Tuning a minibinder against a spore-associated protein

The target is a spore-associated protein from the Streptomycetaceae, possibly a single domain of it. The binding site lies along a beta strand whose backbone is open to pairing, surrounded by aromatic side chains, glycine-containing loops and a few charged residues.

Target sequence: MSFRTSVRLAALTTVVGAGLLAVPATADAAIAHYTPQSVCGSSYGTRASFNLPGGTSTVYLTYSGSTGKNCVVTIKNSRVGTPTLTGAYITYGDGSGRQQDAGNYSSYAGPVYLYAPGQCIYFGGEDYNSGGWWGEGPGWCG

Starting binder, 68 residues: MRLFFESKAFDDREEALEAGLAFAEEQDLPVDPDDEEVMRFIDNPDYVLVIEEIGDTGRFRFTIRRDA

Predicted complex (target, then binder):
């Protein structure tokens, strides 16, 4: 089920006539919709998020009381469907224990998980437009 | 300030340094340039801008992180 409003393309209609092609088309392009929960798991609730520069992707930090884990996903807002650099990571507050997923992805990077009870973490992501990995922390310490 | 940043790789230390200083200026985060390997942020003294080699690759990056 899609809630993306960026695809409101009107129907293309071609007039039938000599030398003209009539192409009556109503195209409602279905764009895959991903949420942090659809990637991390249904028990994961968003704790923080931030946009990468230009809003080209959003980085989400989620947590599940059921698993005790943090989960990070970077979800693209631009160039969705075209493989482009996308990355997500999480580390302990001292930089150790890094879990990372990066590649040329069409929709998102991650999920990446870190079990950190009573510990602070950094989390973050990158994309084609970010010039590097952006992150936030230390925080979420418990 | 809760910023953590890791730049892309640069071919040498001077390129990473120049990029790191330009980044700090762009973010309006003044640093103390006295030690060009580890530069403390003037208004956020728990944080540092670090120029470092990436593993043993011969390539360099700048990072922003909390000074442990």
């Amino acid at each position: 089920m899609s809630f993306r409003t960026s695809v409101r393309l009107a129907a293309l209609t071609t007039v039938v006539g000599a030398g003209l092609l009539a192409v009556p088309a109503t195209a409602d392009a279905a764009i895959a919709h991903y949420t942090p929960q659809s990637v991390c798991g249904s028990s994961y609730g968003t704790r923080a998020s931030f946009n990468l520069p230009g809003g080209t992707s959003t980085v989400y930090l989620t947590y599940s009381g059921s698993t005790g884990k943090n989960c990070v996903v970077t979800i693209k807002n631009s160039r969705v469907g075209t493989p482009t650099l996308t990355g997500a990571y999480i580390t302990y507050g001292d930089g150790s224990g890094r879990q990372q997923d990066a590649g040329n992805y069409s929709s998102y990077a991650g999920p990446v998980y870190l079990y950190a009870p009573g510990q602070c973490i950094y989390f973050g992501g990158e994309d084609y437009n970010s010039g590097g990995w952006w992150g936030e922390g230390p925080g979420w310490c418990g | 300030m809760r910023l953590f940043f890791e730049s892309k790789a640069f071919d040498d230390r001077e390129e990473a340094l120049e990029a790191g200083l330009a980044f700090a200026e762009e973010q309006d985060l003044p640093v103390d340039p006295d030690d060009e390997e580890v530069m403390r942020f003037i208004d956020n003294p728990d944080y540092v801008l670090v120029i470092e080699e990436i593993g043993d690759t011969g390539r360099f990056r700048f990072t922003i992180r909390r000074d442990a």

The binder's first strand pairs with the target's backbone at Trp133 and Gly135. All structures and outcomes here are computed rather than measured, each verdict reflecting how a predicted interface is judged. Every step mutates the best binder so far, called the baseline, and only an improvement replaces it.

Problem: What does tyrosine in place of Lys8, in the loop after the binder's first strand, do?

Solution: It is predicted to be advantageous. Lysine only grazes the target's Gly131 and Gly132. Tyrosine rests against both and against target Glu126, with which it also forms a hydrogen bond. Glycines leave backbone exposed, which probably suits a flat ring. Tyr8 joins the baseline.

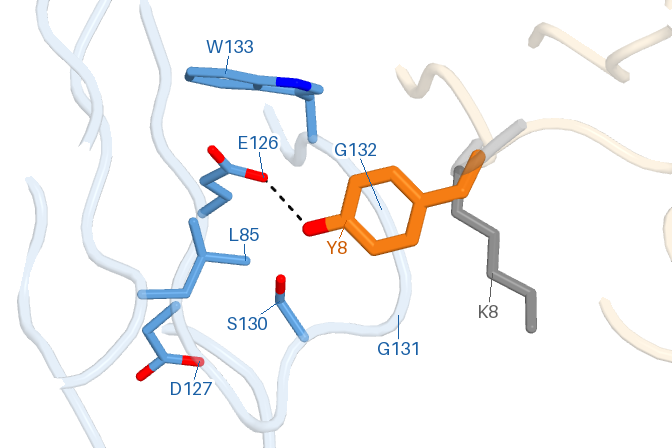
Tyrosine (orange) in place of binder Lys8 (gray), with target residues including Glu126, Gly131 and Gly132 in blue. Each close-up shows one of several predicted models, with close polar atoms joined by dashes; the discussion ignores those that don't recur across predictions.

Problem: How does the first strand respond to alanine in place of Phe5 and lysine in place of Glu6?

Solution: The predicted effect is strongly negative. In the baseline, Phe5 lies against the target's Gly132, Trp133 and Trp134, while Glu6 forms a salt bridge with target Arg98. The variant has no reliable placement. Removing the ring, reversing the charge or both could be responsible.

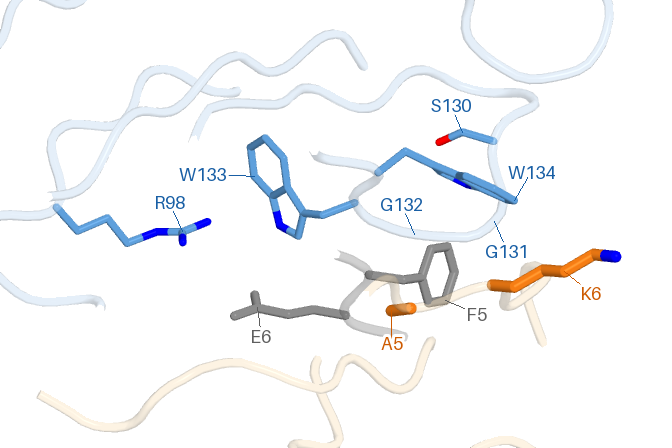
Alanine and lysine in place of Phe5 and Glu6, with target Arg98, Trp133 and Trp134.

Problem: What about glycine in place of Glu6, on its own?

Solution: This step underperforms badly in silico, and its binding geometry is uncertain. Glycine cannot form the salt bridge to target Arg98, and its flexibility may loosen the backbone pairing with target Trp133.

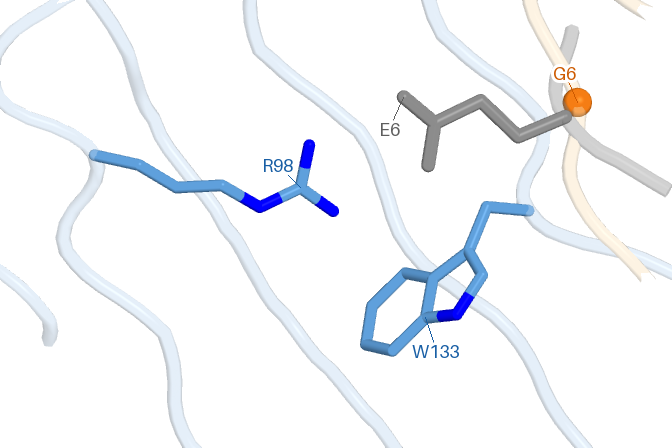
Glycine in place of Glu6, overlaid on the baseline pose, with target Arg98 and Trp133.

Problem: How does valine in place of Phe5 fare?

Solution: It is predicted to be very damaging, and no dependable complex emerges. Valine suits strands, but is probably too small to cover the target's Gly132, Trp133 and Trp134 as the ring does.

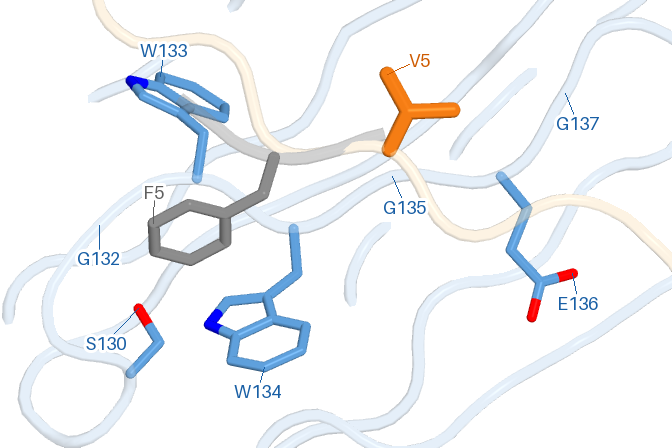
Valine in place of Phe5, with target Gly132, Trp133 and Trp134.

Problem: What happens with methionine in place of Phe5 and glutamine in place of Glu6?

Solution: The pair underperforms by a wide margin in silico and cannot be placed with confidence. Both mutations roughly preserve size, but give up the ring beside target Trp134 and the charge facing target Arg98. This step cannot separate their costs.

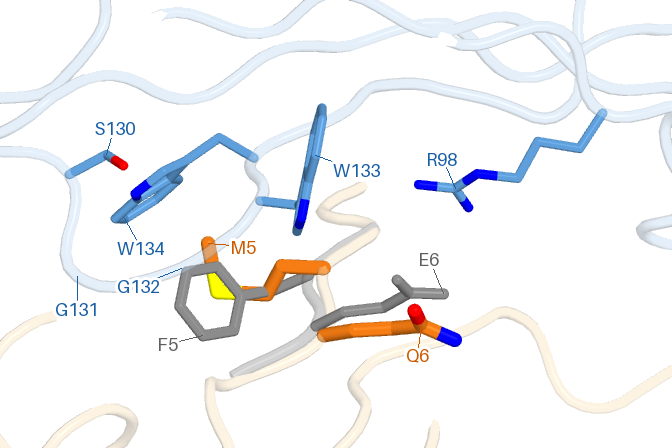
Methionine and glutamine in place of Phe5 and Glu6, overlaid on the baseline pose, with target Arg98 and Trp134.

Problem: What does aspartate in place of Glu6 do?

Solution: The predicted effect is negative. The salt bridge to target Arg98 and the backbone hydrogen bond to target Trp133 both survive, so the contacts do not explain the decline. The shorter acid may reach the arginine less comfortably.

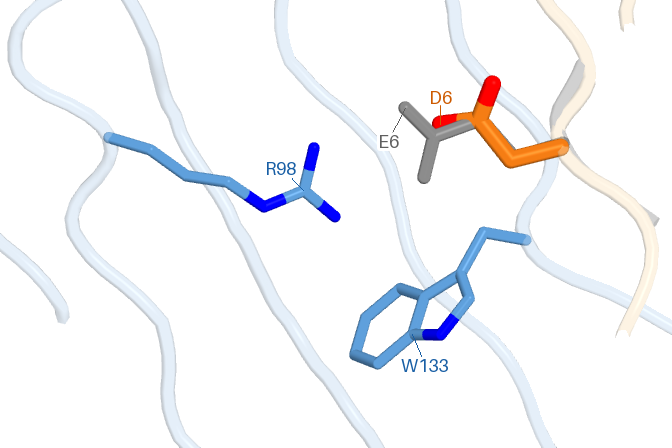
Aspartate in place of Glu6, with target Arg98 and Trp133.

Problem: How does the loop take valine in place of Tyr8?

Solution: Valine underperforms in silico. It touches target Gly131 and gains a backbone hydrogen bond there, but loses tyrosine's contacts with the target's Glu126 and Gly132. A short, nonpolar side chain apparently cannot make up for the ring and its hydroxyl.

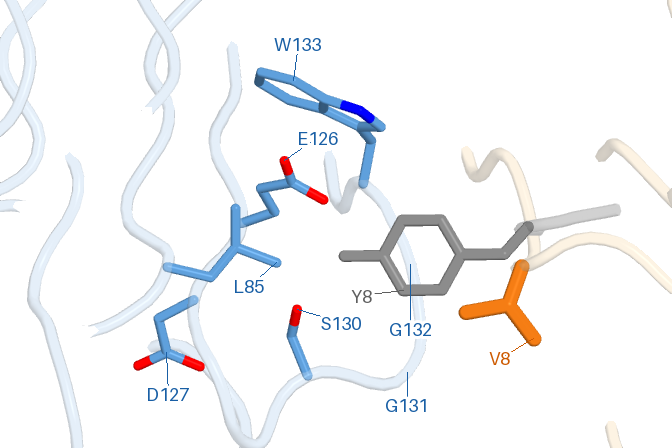
Valine in place of Tyr8, with target Glu126, Gly131 and Gly132.

Problem: What comes of phenylalanine in place of Leu3, early in the first strand?

Solution: It is predicted to be tolerated, with essentially no change. Either side chain leans on target Trp134, suggesting that leucine already supplies the hydrophobic contact available here. The baseline keeps Leu3.

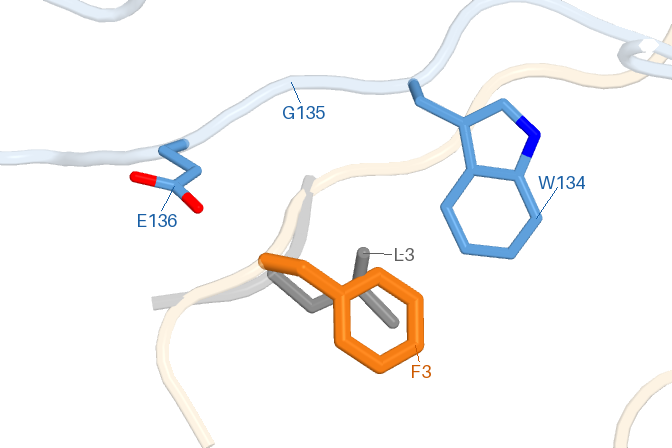
Phenylalanine in place of Leu3, with target Trp134, Gly135 and Glu136.

Problem: How does arginine in place of Glu6 fare?

Solution: The mutation is predicted to be severely damaging. The backbone hydrogen bond to target Trp133 holds, but the salt bridge gives way to a positive charge close to target Arg98. Attraction has probably become repulsion.

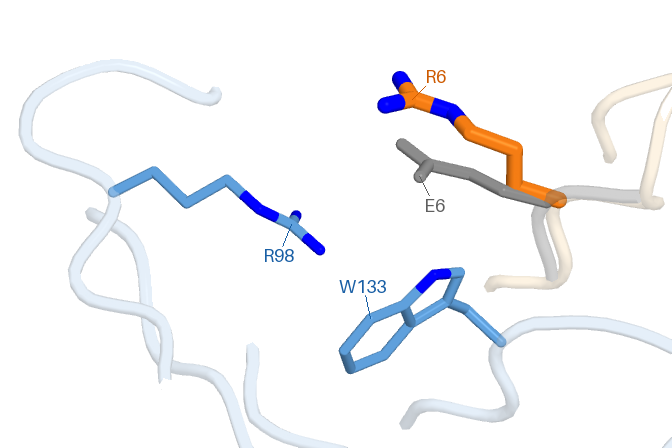
Arginine in place of Glu6, with target Arg98 and Trp133.

Problem: What about aspartate in place of Tyr8?

Solution: This step underperforms in silico. Like valine, aspartate touches target Gly131 and hydrogen bonds to it through the backbone, while losing the ring's wider packing. It also sets a negative charge near target Glu126, a likely repulsion where tyrosine offers a hydrogen bond.

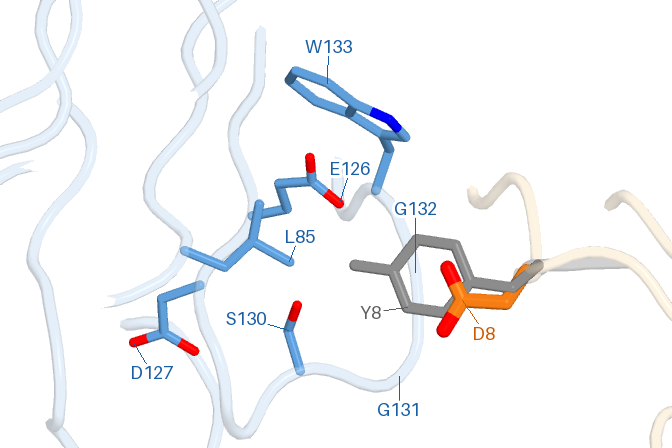
Aspartate in place of Tyr8, with target Glu126 and Gly131.

Problem: What does methionine in place of Phe5 do by itself?

Solution: Its predicted effect is large and negative, with no trustworthy bound arrangement even though Glu6 remains. Hydrophobic bulk seems insufficient, perhaps because a flexible chain cannot match a rigid ring against the target's Gly132, Trp133 and Trp134.

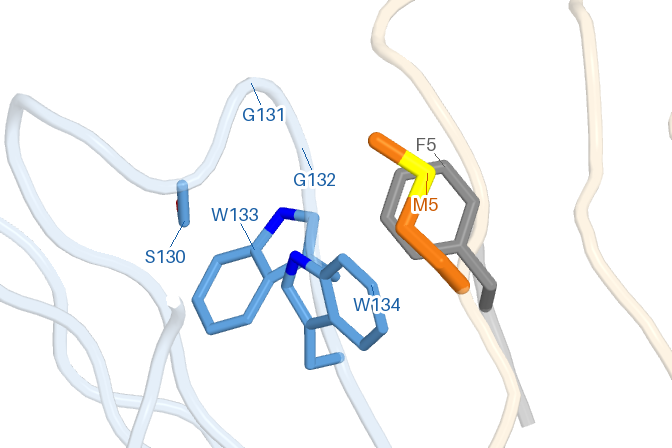
Methionine in place of Phe5, with target Gly132, Trp133 and Trp134.

Problem: What follows from leucine in place of Phe5 with asparagine in place of Tyr8?

Solution: The combination is predicted to be highly damaging, and the binder's position becomes uncertain. Both original rings touch target Gly132, so replacing them may leave that loop poorly covered. Neither mutation can be singled out here.

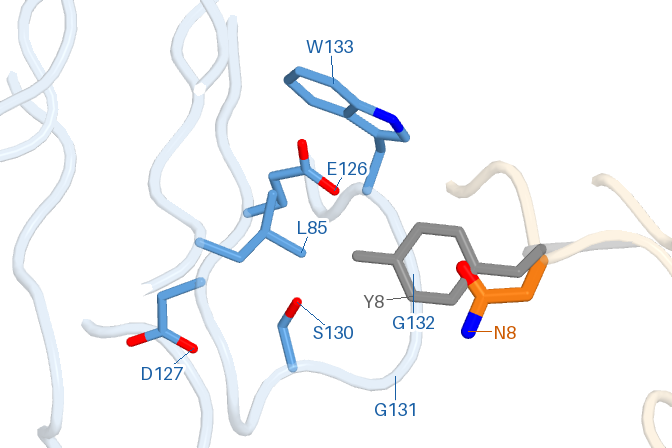
Asparagine in place of Tyr8, overlaid on the baseline pose, with target Glu126, Gly131 and Gly132.

Problem: How does the first strand respond to proline in place of Phe4?

Solution: Proline underperforms in silico. It keeps contact with the target's Tyr122 and Gly135, including a backbone hydrogen bond to the latter, but trades target Tyr89 for Glu136. Binder Arg2 loses its backbone bond to target Gly137, and binder Leu3 leaves target Trp134, although binder Glu6 regains packing against target Trp133. Proline's constrained backbone plausibly distorts the start of the strand.

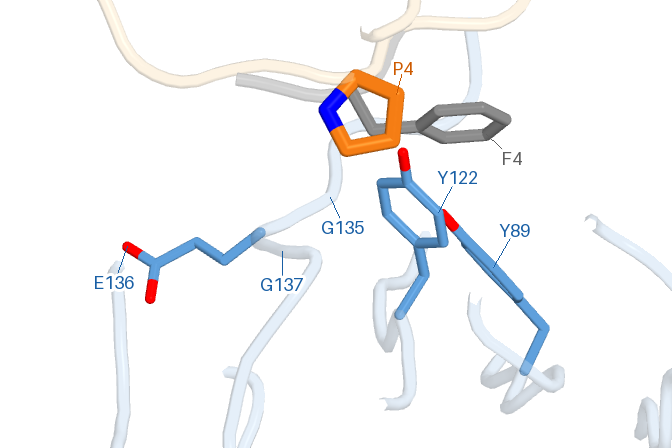
Proline in place of Phe4, with target Tyr89, Tyr122 and Gly135.

Problem: What happens with alanine in place of Phe5 and lysine in place of Tyr8?

Solution: The predicted effect is sharply negative, leaving no credible pose to inspect. Lysine undoes the earlier gain at target Glu126, and alanine removes the ring beside the target's tryptophans. Both may contribute.

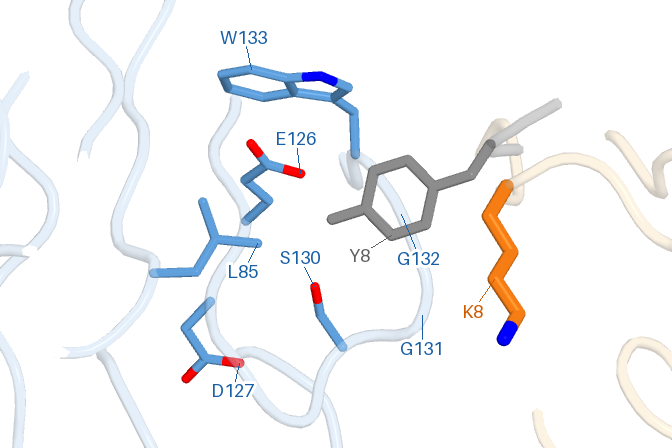
Lysine in place of Tyr8, with target Glu126, Gly131 and Gly132.

Problem: What comes of lysine in place of Arg2, in the binder's opening loop, with histidine in place of Phe4?

Solution: This step greatly outperforms the baseline in silico. Histidine keeps phenylalanine's packing against the target's Tyr89, Tyr122 and Gly135, and the backbone bond to Gly135. It adds a hydrogen bond to target Tyr89 and contact with target Glu136. Lys2 retains the backbone bond to target Gly137 but sheds arginine's packing against that residue and target Trp140. A ring that can also hydrogen bond is an appealing explanation, though neither mutation is tested alone. Both enter the baseline.

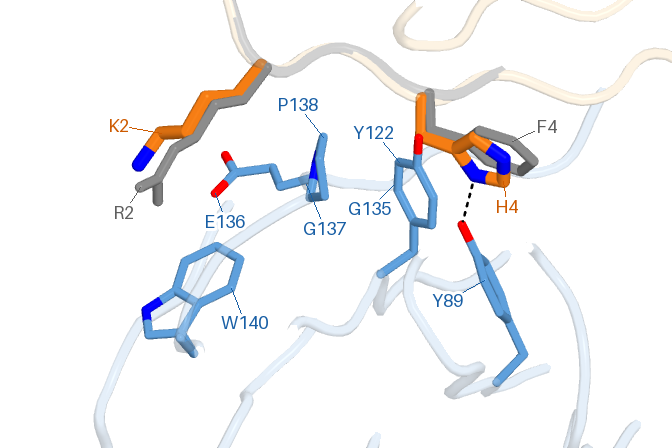
Histidine and lysine in place of Phe4 and Arg2, with target Tyr89, Tyr122, Gly137 and Trp140.

Problem: How do isoleucine in place of Phe5 and glutamine in place of Tyr8 fare?

Solution: Together they underperform heavily in silico, and the binding mode is unresolved. Isoleucine is hydrophobic and glutamine can hydrogen bond, but neither offers an aromatic face to the surface around target Gly132. That may be the cause, though each mutation's share is unknown.

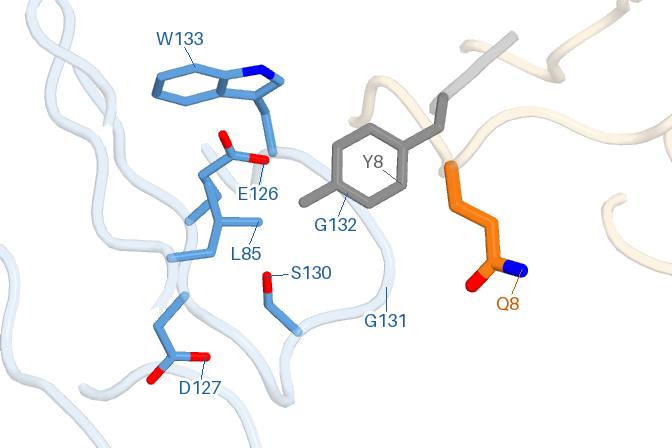
Glutamine in place of Tyr8, with target Glu126, Gly131 and Gly132.

Problem: What does tyrosine in place of His4 do?

Solution: It is predicted to be damaging. Tyrosine keeps contact with target Tyr122 and the backbone bond to target Gly135, but loses histidine's other packing and its hydrogen bond to target Tyr89. The pose shifts: the binder's Lys2 and Tyr8 settle against the target's Gly137 and Trp133, respectively. Meanwhile binder Tyr47 loses a hydrogen bond to the Gly137 backbone, and binder Arg66 leaves target Pro138. The larger ring may not fit where histidine sits.

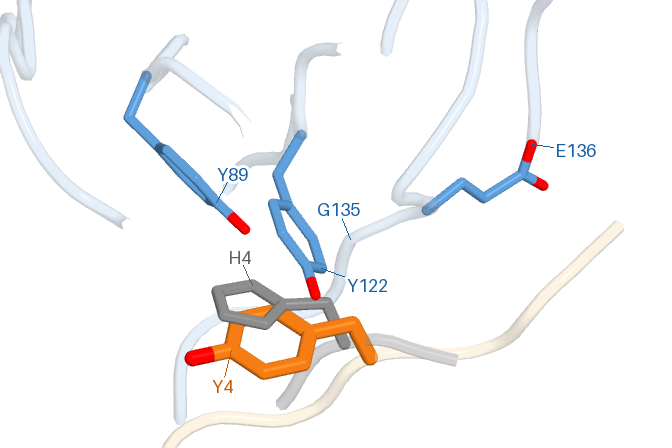
Tyrosine in place of His4, with target Tyr89, Tyr122 and Gly135.

Problem: What about leucine in place of Phe5, with nothing else changed?

Solution: The predicted effect is strongly negative, and no convincing complex forms. Tyr8 is intact, so losing Phe5 is enough. Leucine's branched shape probably fits the target's Gly132, Trp133 and Trp134 less well than a flat ring.

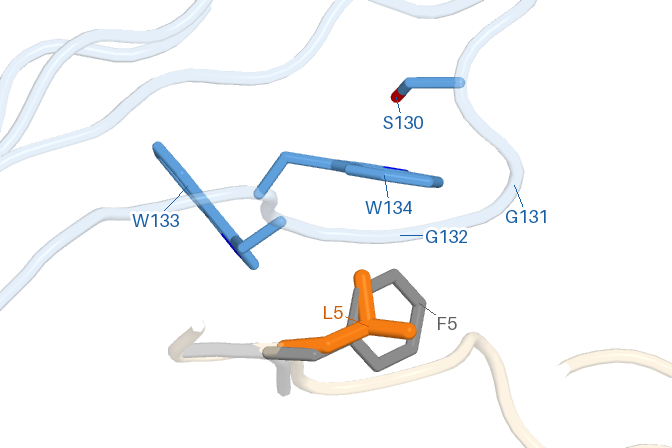
Leucine in place of Phe5, with target Gly132, Trp133 and Trp134.

Problem: What follows from phenylalanine in place of His4 with arginine in place of Phe23, on the binder's first helix?

Solution: The pair is predicted to be very damaging. Phe4 keeps its contacts with the target's Tyr122 and Gly135, but exchanges Tyr89 and Glu136 for Gly137 and Pro138. Arg23 hardly reaches target Trp134, against which Phe23 rests. The binder's Lys2 and Tyr47 lose their hydrogen bonds to target Gly137, while its Phe5 picks up target Gly131. Lost hydrogen bonds and lost hydrophobic cover could both matter, and this step cannot distinguish them.

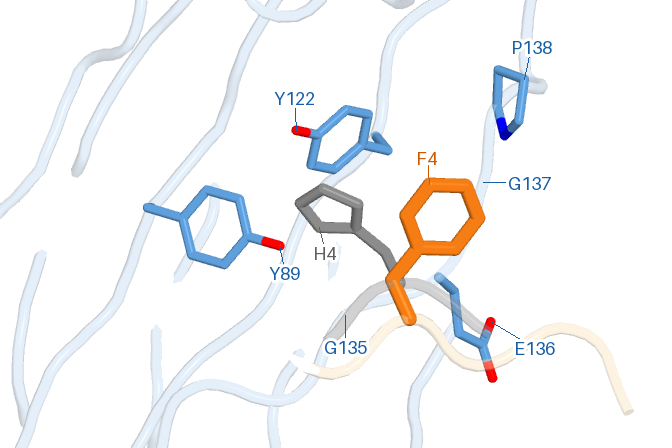
Phenylalanine in place of His4, with target Tyr89, Tyr122, Gly137 and Pro138.

The best design overall carries lysine in place of Arg2, histidine in place of Phe4 and tyrosine in place of Lys8. It far outperforms the starting binder in silico, and its interface is predicted with confidence.

Final binder: MKLHFESYAFDDREEALEAGLAFAEEQDLPVDPDDEEVMRFIDNPDYVLVIEEIGDTGRFRFTIRRDA

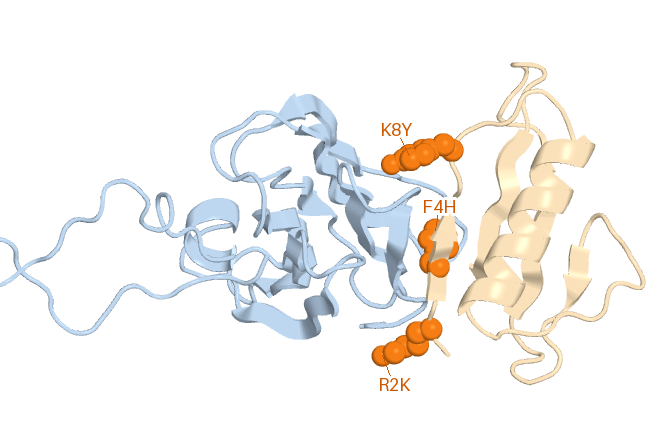
The final complex, with the target pale blue, the binder pale orange and side chains that differ from the start as orange spheres.

For this target, the predictions favor a binder that pairs backbone to backbone, with its positions 2, 4 and 6 meeting the target's Gly137, Gly135 and Trp133. Along that stretch they prefer phenylalanine at position 5, covering the target's Gly132, Trp133 and Trp134, and glutamate at position 6, reaching target Arg98. They also favor rings that can both pack and hydrogen bond: histidine at position 4 for target Tyr89, seen only alongside binder Lys2, and tyrosine at position 8 for target Glu126. Around this core, leucine or phenylalanine at position 3 joins binder Phe23 on target Trp134, while the binder's Tyr47 and Arg66 meet the target's Gly137 and Pro138.

The predictions argue against small or aliphatic side chains at position 5, shortening or removing the acid at position 6, proline or tyrosine at position 4, and lysine, valine or aspartate at position 8. Arginine at position 23 is suspect, though never tested alone. Like charges beside the target's Arg98 or Glu126 are also disfavored, even where backbone hydrogen bonds hold.